# Reading the substitutions in a minibinder against a lectin domain

The target is a calcium-mediated lectin domain-containing protein from Flavobacteriaceae.

Target sequence: MATNPVSVTFGSDSTGLIVCNAHAAYYQRVTLTWKVLQSETTVIFSGSGEGVPMKTQDGSTSYEIGATRQALHISALFEYSTSGPNGPFVKAVVNDPIISSAGGTTIVTVTSEDSNDKDNNDSYLIISYKSL

Starting binder: SERRRLLRELAEALQELQQKFHQQQEAFFGKKKKKRKKKKKRSRRDEEELRREFQQATDEVIQKMAKLFAKLA

Predicted structure:
């Protein structure tokens, strides 16, 4: 079991893509935050349903990260709302990240649960990147 | 553009990977956890097929990422 927010490393000099999927009736929200020097980026995926791509605020189902010289330390906060998209939101239970690497590509999967029953995965965050 | 198409295909591959991972988790650990002892009668073929499908989805992501990288070079 991981802390929430969970920290995920995105490799230096890499480009990649982030997606989230919901598998829950409760409304899910995943807030991603990272810094480059003094600049902070925040990306929020949200949605609900069974097997439903979560969307950013501009309606996209993915977020591209371009190469930086520094590795990024992405803070991912997992939350859900039993009262729909306007909240209130509470922290989910987050499972330990699963990391797969092959051919210079790294795939990080993080899952959450919106109950004390840790056998139900409700949000899926996947971060995939490849070094240049 | 070709770059935008490759990014869309990668996003779709990541969504497929997510769904195969979820299917695997539901089959082995989900709402059927208390019935897993009885479901040890599940055939070896079913388990191998789920594992194969997950590996295929992973390979698709790796291939799409490689295509995107080649375009950026």
């Amino acid at each position: 079991m991981a802390t929430n927010p969970v920290s995920v490393t995105f490799g230096s000099d890499s480009t990649g893509l982030i997606v989230c999927n919901a598998h829950a009736a409760y409304y899910q929200r995943v807030t991603l935050t990272w810094k480059v020097l003094q600049s902070e980026t925040t990306v929020i995926f949200s949605g609900s349903g069974e097997g439903v791509p979560m969307k950013t605020q501009d309606g996209s189902t993915s977020y591209e990260i371009g190469a930086t010289r520094q590795a990024l330390h992405i803070s991912a906060l997992f939350e859900y709302s039993t009262s729909g998209p306007n909240g209130p939101f509470v922290k989910a239970v987050v499972n330990d990240p699963i990391i797969s690497s092959a051919g210079g590509t790294t795939i990080v999967t993080v899952t959450s649960e919106d109950s004390n029953d840790k056998d139900n995965n409700d949000s899926y965050l996947i971060i995939s990147y490849k070094s240049l | 553009s070709e770059r935008r198409r490759l990014l869309r295909e990668l996003a779709e591959a990541l969504q497929e990977l997510q769904q195969k991972f979820h299917q695997q988790q539901e089959a082995f650990f989900g709402k059927k956890k208390k019935k897993r002892k009885k479901k040890k009668k599940r055939s070896r073929r079913d388990e191998e097929e789920l594992r194969r499908e997950f590996q295929q989805a992973t390979d698709e992501v790796i291939q799409k990422m490689a295509k995107l990288f080649a375009k950026l070079a």

Every binding outcome here is computed from predicted structures, and nothing is measured.

## 1. H22F

Binder H22, on helix 1, hydrogen bonds to target H23, E50 and Y124 and rests against the rings of H23 and Y124. In the H22F mutant, predicted binding is far weaker than in the incumbent, which for now is the starting design.

The mutant cannot be placed reliably on the target. Phenylalanine keeps a flat ring but has no side-chain nitrogens, so lost hydrogen bonding is a likely cause.

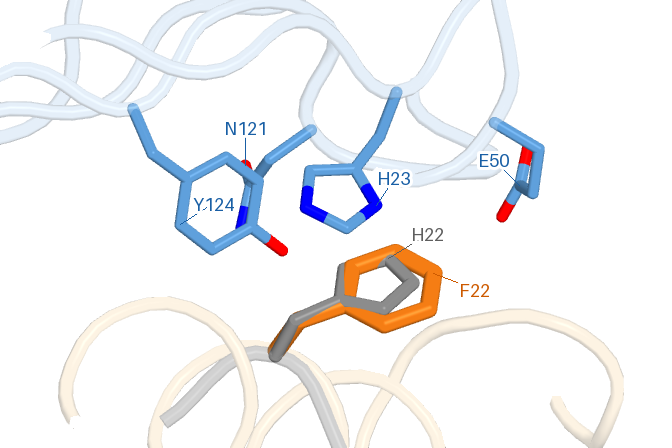
H22F near target H23, E50 and Y124, with the old side chain gray, the new one orange and target residues blue. In every panel, a dashed line is a polar contact in that particular model; the text follows the consensus of the predictions, so the two can differ.

## 2. Q18Y

Binder Q18, on helix 1, hydrogen bonds to the backbone and side chain of target N21 and lies against N21, Y124 and I126. Predicted binding under Q18Y is impaired.

The tyrosine touches target N21, G51 and Y124 and hydrogen bonds to H23. Binder Q15 loses target V19, and binder H22 loses its bond to E50. The ring may be too bulky for this spot.

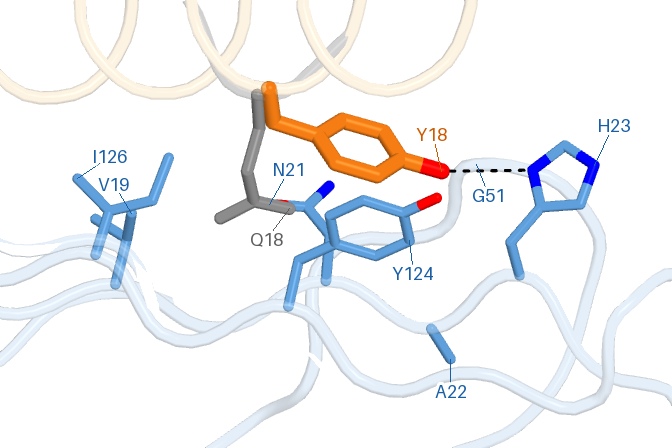
Q18Y beside target N21, H23, G51 and Y124.

## 3. Q15R, Q19N and F69W

On binder helix 1, Q15 contacts target V19 and P53, while Q19 only grazes target N21 and G51. Binder F69, on helix 2, lies against target K130, S131 and L132. Placed together in the incumbent, Q15R, Q19N and F69W shift predicted binding unfavorably.

The arginine touches target V19, N21 and P53 and hydrogen bonds to the T61 backbone. The asparagine bonds to target N21 and H23, and the tryptophan meets T15, G16 and K130. These reasonable-looking contacts don't explain the decline, and no single substitution can be blamed.

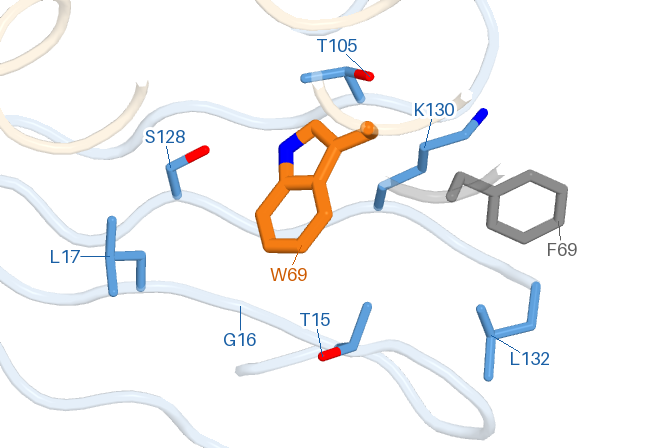
F69W among target T15, G16, K130 and L132.

## 4. L14I

Binder L14, on helix 1, nestles against the target's strand residues L17, V19 and S128. Given L14I, predicted binding drops sharply.

No dependable bound arrangement emerges. Isoleucine is just as large and greasy as leucine, but it branches closer to the backbone and favors helices less. That suggests shape matters here as well as hydrophobicity.

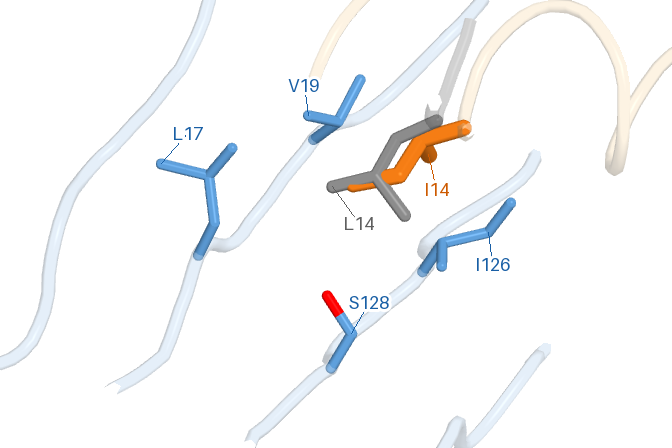
L14I with target L17, V19, I126 and S128.

## 5. F69I

F69I replaces the binder's helix 2 ring that rests on target K130, S131 and L132. Against the incumbent, the mutant is predicted to bind far more weakly.

Its position on the target is too uncertain to read contacts from. A shorter, branched side chain probably cannot supply the reach and broad face of an aromatic ring.

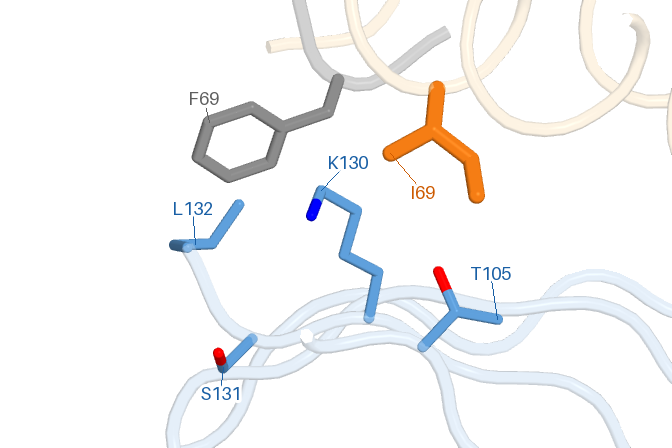
F69I, laid onto the incumbent's pose, near target T105, K130, S131 and L132.

## 6. H22N

H22N puts a small amide in place of the binder histidine that hydrogen bonds to target H23, E50 and Y124. In this mutant, the modelled association is far weaker than in the incumbent.

The prediction settles on no trustworthy complex. Phenylalanine offers a ring without polarity and asparagine polarity without a ring, so the site seems to need both.

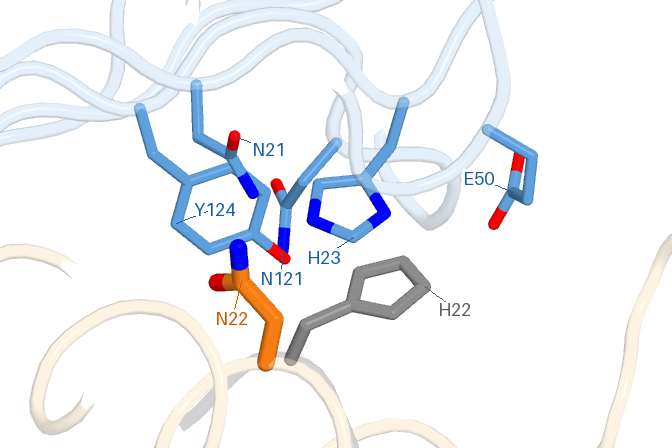
H22N, superimposed on the incumbent's pose, with target H23, E50 and Y124.

## 7. M65E

Binder M65, on helix 2, lies across target T105, S128, Y129 and K130. Computed binding under M65E is severely impaired.

There is no reliable placement to inspect. Pairing glutamate with target K130 might look attractive, but the cost of partly burying a charge where a nonpolar chain sat plausibly outweighs any such gain.

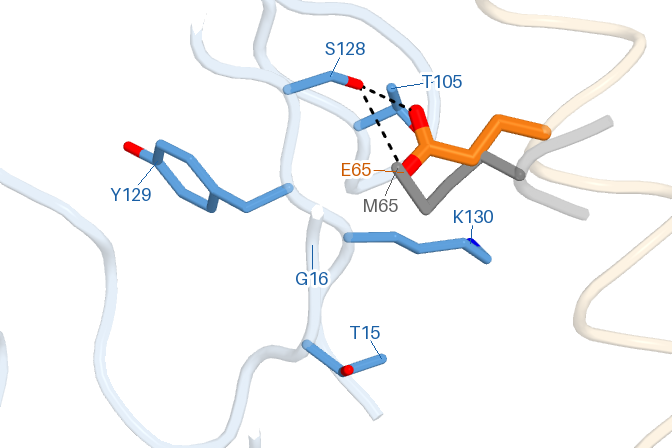
M65E near target T105, S128, Y129 and K130.

## 8. Q15I

Binder Q15 leans from helix 1 onto target V19 and P53. Q15I, when placed in the incumbent, moves predicted binding in the weaker direction.

The isoleucine merely brushes target N21 and P53, and binder L17 comes off target I126. A branched, nonpolar side chain appears poorly suited to a spot bordered by the polar target N21.

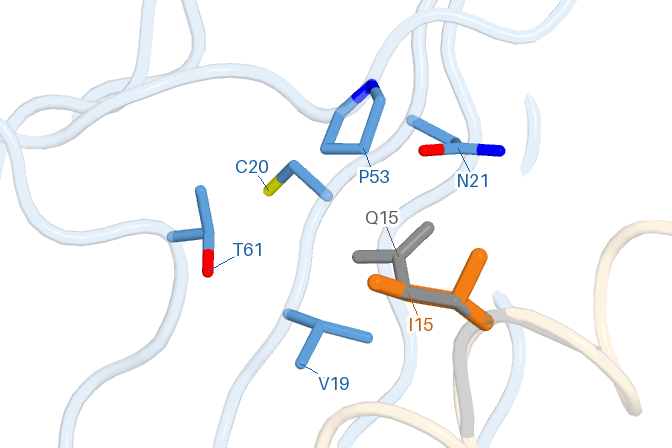
Q15I beside target V19, N21 and P53.

## 9. M65F

M65F swaps the binder methionine touching target T105, S128, Y129 and K130 for an aromatic residue. Given this substitution, expected binding falls steeply, and the starting design remains the incumbent.

The mutant finds no convincing fit. Since phenylalanine is also nonpolar, methionine's slim, flexible shape may be what this surface accommodates.

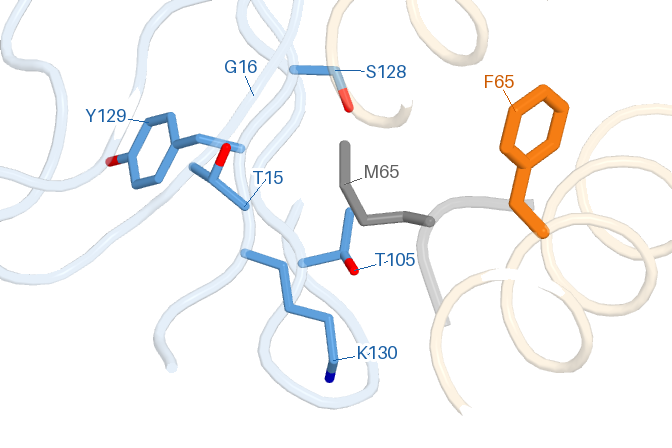
M65F, laid onto the incumbent's pose, with target T105, S128, Y129 and K130.

## 10. Q18A

Q18A removes the binder amide that hydrogen bonds to target N21, trimming a side chain that also touches Y124 and I126. Compared with the incumbent, predicted binding is stronger, and Q18A is carried forward.

The alanine still touches target N21. Binder Q15 gains a hydrogen bond to the target C20 backbone, although binder H22 loses its bond to E50. Taken with the tyrosine result, this suggests that a small residue lets the helix sit more comfortably on the strands. Alanine's strong preference for helices may help too.

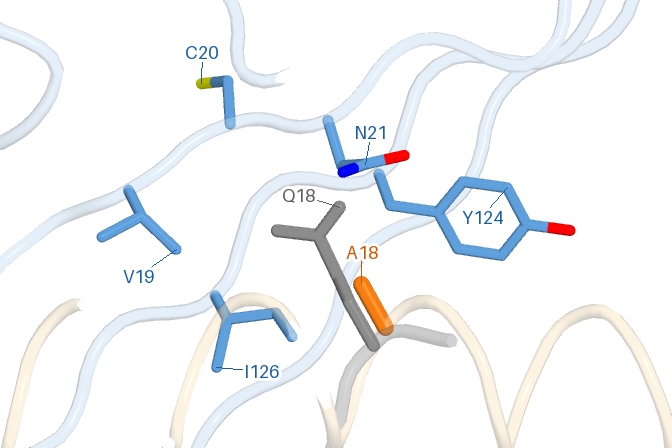
Q18A with target C20, N21, Y124 and I126.

## 11. Q15N

Binder Q15 now touches target V19 and P53 and hydrogen bonds to N21 and the C20 backbone. In the Q15N mutant, predicted binding is about as strong as in the incumbent, which keeps its glutamine.

The shorter amide retains the bond to target N21 and the contact with P53, while binder F21 loses target T109. The bond to the C20 backbone is apparently dispensable when a neutral amide remains here.

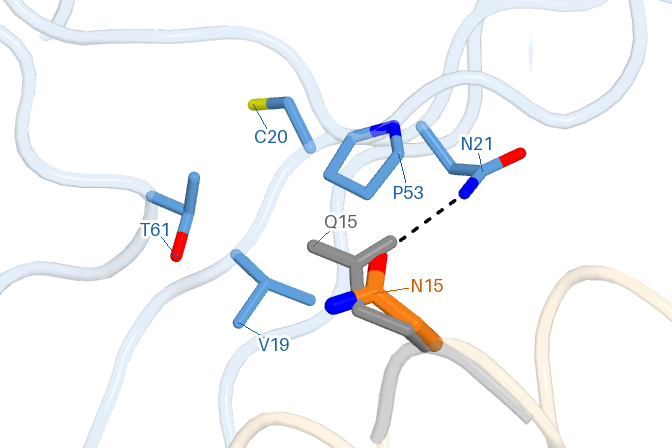
Q15N near target V19, C20, N21 and P53.

## 12. Q15E

Q15E turns the same binder amide, with its bonds to target C20 and N21, into a carboxylate of similar size. Modelled binding under Q15E is impaired.

The glutamate touches target V19, N21 and P53 and still bonds to N21, but the binder shifts and its H22 loses the hydrogen bond to target H23. Charged glutamate cannot donate a hydrogen bond and is harder to strip of water, either of which could account for the loss.

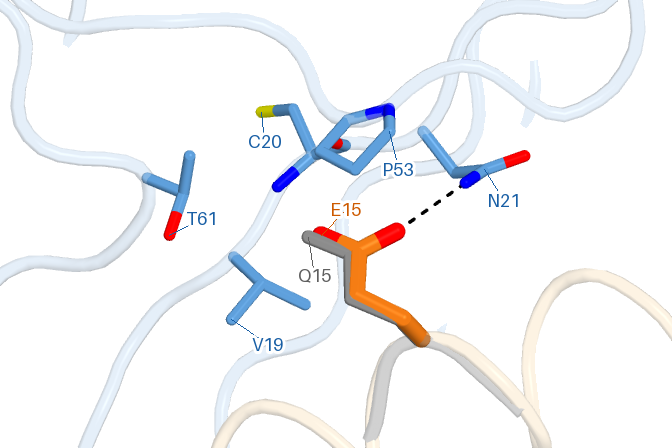
Q15E with target V19, C20, N21 and P53.

## 13. V61H

Binder V61, on helix 2, sits against target I107. Introduced into the incumbent, V61H shifts predicted binding favorably, and it is kept alongside Q18A.

The histidine also touches target I107, but the binder as a whole moves. Its L14 reaches target I126, and its R51 contacts target D96 and bonds to that residue's backbone. Meanwhile binder F21 loses target I98 and T111, and binder H22 loses its bond to Y124. The local contact doesn't explain the gain, which may come from the repositioning.

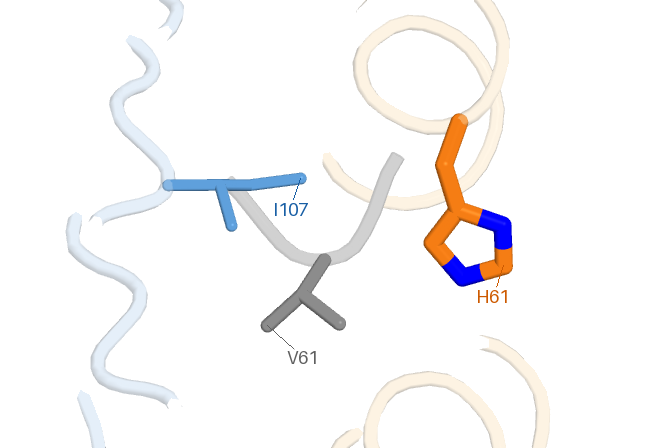
V61H beside target I107, with the old binder laid onto the new pose.

## 14. T58I

Binder T58, on helix 2, contacts target S100 and I107. With T58I, computed binding drops.

The isoleucine touches the same residues. Helix 1 gains some contacts, but along helix 2, binder R51, F54 and Q55 lose their packing against target D96, T111 and I98, respectively. The extra bulk may pry that stretch of helix away.

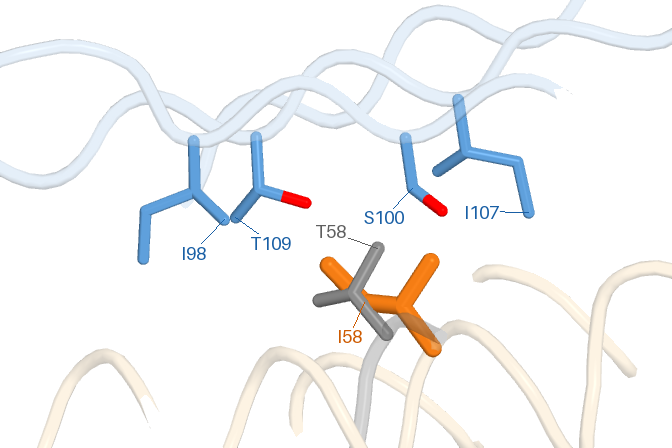
T58I among target I98, S100, I107 and T109.

## 15. I62V

I62V shortens a binder side chain on helix 2 that covers target S100, S101, A102, T105 and I107. Against the incumbent, predicted binding is roughly equivalent, so the incumbent stays.

The valine trades target A102 for T106. Elsewhere, binder Q25 and K32 gain hydrogen bonds to the target backbone, while binder F54 loses target T111. Either branched hydrophobic residue seems able to cover this patch.

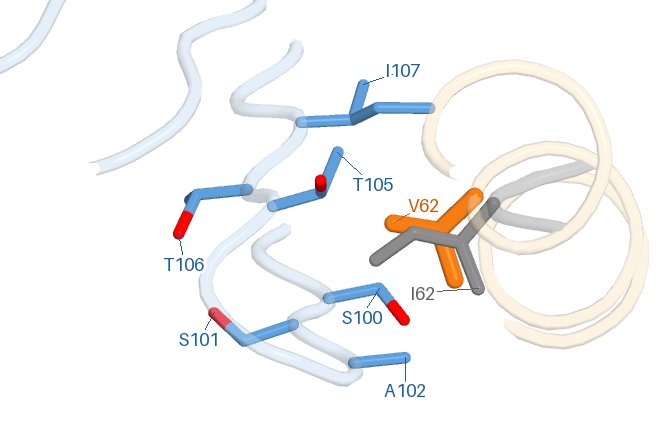
I62V with target S100, A102, T105, T106 and I107.

## 16. A18S, R42K and Q63R

Binder A18, on helix 1, touches target N21. The binder's loop residue R42 and helix 2 residue Q63 make only glancing contact with target N120 and A102, respectively. In the mutant carrying A18S, R42K and Q63R, predicted binding is far weaker than in the incumbent.

The serine adds a hydrogen bond to target N21, while neither new basic residue holds a consistent contact. Binder Q15 loses its bond to target C20, and binder H61 leaves target I107. The hydroxyl could be upsetting a close fit, but its effect can't be separated from the other substitutions.

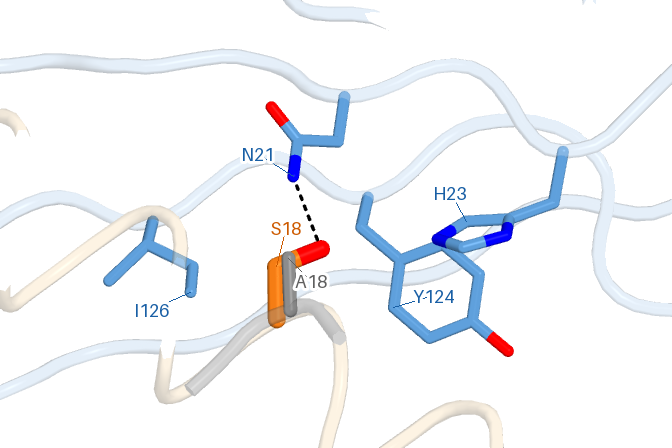
A18S near target N21, H23, Y124 and I126.

## 17. Q15E

Q15E now goes into a binder carrying V61H, where Q15 still touches target V19 and P53 and bonds to C20 and N21. Predicted binding under this substitution is impaired.

The glutamate keeps only the contact with target P53, and binder F54 loses target T111. The same outcome in two backgrounds supports the inference that a negative charge suits this site poorly.

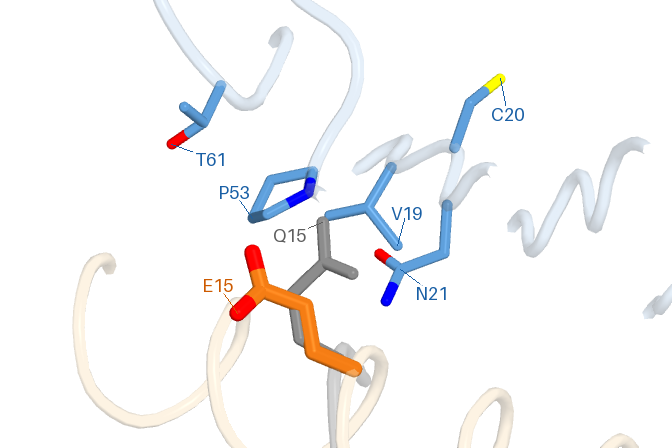
Q15E beside target V19, C20, N21 and P53.

## 18. F69W

In the incumbent, binder F69 lies against target G16, T105, S128, Y129 and K130. F69W on its own leaves predicted binding about where it was, and it is not adopted.

The tryptophan gives up target T105, adds T15 and L17, and hydrogen bonds to S128. Binder L10, R51 and F54 lose some packing, perhaps offsetting those gains. Set beside F69I, this suggests that an aromatic ring matters more than its exact size.

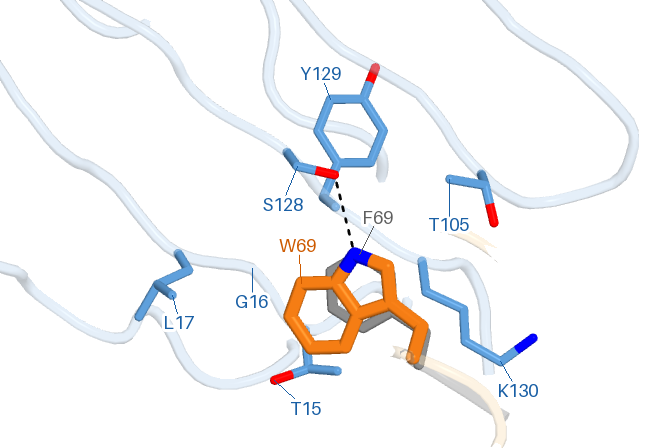
F69W among target T15, G16, L17, S128 and K130.

## 19. F21M, F54W and I62V

Binder F21, on helix 1, touches target T109 and Y124. On helix 2, binder F54 meets target I98 and T111, and binder I62 covers target S100, S101, A102, T105 and I107. Given F21M, F54W and I62V together, predicted binding rises, and all three are kept.

The methionine retains target T109 and Y124, the tryptophan adds N121, and the valine again trades A102 for T106. Binder Q19, H22 and Q25 gain hydrogen bonds to target H23, Y124 and the N121 backbone, respectively, while binder H61 leaves target I107. I62V alone is about neutral, which points to the other substitutions or the combination, though neither F21M nor F54W is tested separately.

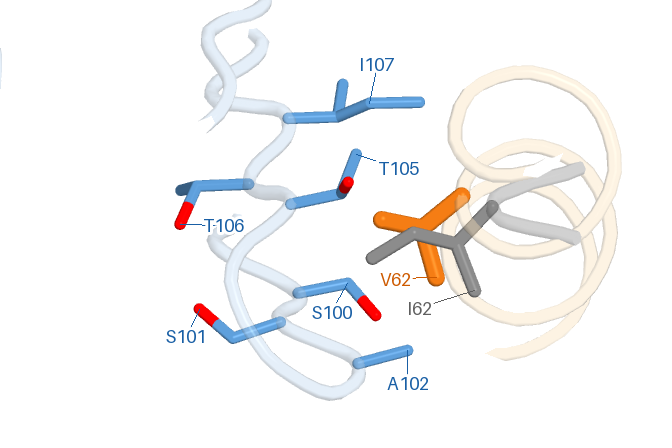
I62V near target S100, S101, T105, T106 and I107.

## What this target wants from a binder

The best design carries Q18A, F21M, F54W, V61H and I62V. It is predicted to bind far better than the start, and its interface is modelled with confidence.

Final binder: SERRRLLRELAEALQELAQKMHQQQEAFFGKKKKKRKKKKKRSRRDEEELRREWQQATDEHVQKMAKLFAKLA

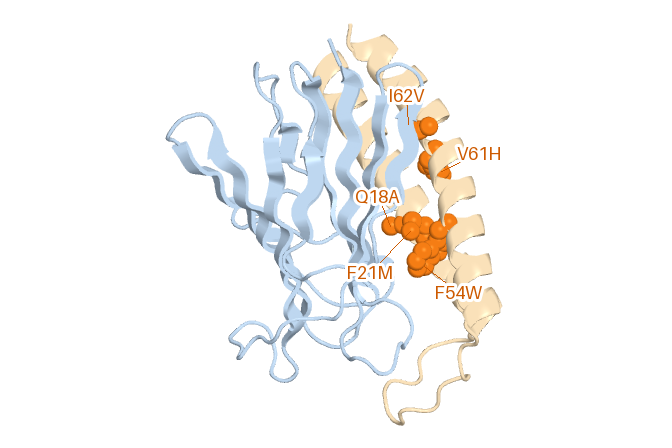
The whole final complex, with the target pale blue, the binder pale orange and side chains that differ from the start as orange spheres.

The predictions favor two helices fitted closely to the target's strands. On binder helix 1, that means leucine at 14 against target L17, V19, I126 and S128, a neutral amide at 15 and alanine at 18 beside target N21, and histidine at 22, offering both a ring and hydrogen bonds to target H23 and Y124.

On binder helix 2, they favor threonine at 58, isoleucine or valine at 62 and flexible methionine at 65, all around target I107, plus an aromatic ring at 69 near target K130. Histidine at 61 is preferred to valine, possibly through an indirect effect, while M21 and W54 are supported only as a package with V62. In the final model, the binder's basic loop residues K32, K39 and R42 also form salt bridges with the target's acidic E113, D114, D119 and D122, though no mutant isolates their value.

The predictions argue against isoleucine at binder positions 14, 15, 58 and 69, glutamate at 15 or 65, a bulky ring at 18 or 65, and giving up either the ring or the polarity of H22. They also give little reason to chase hydrogen bonds for their own sake: at position 18, a small side chain that makes none is predicted to do better than larger ones that do.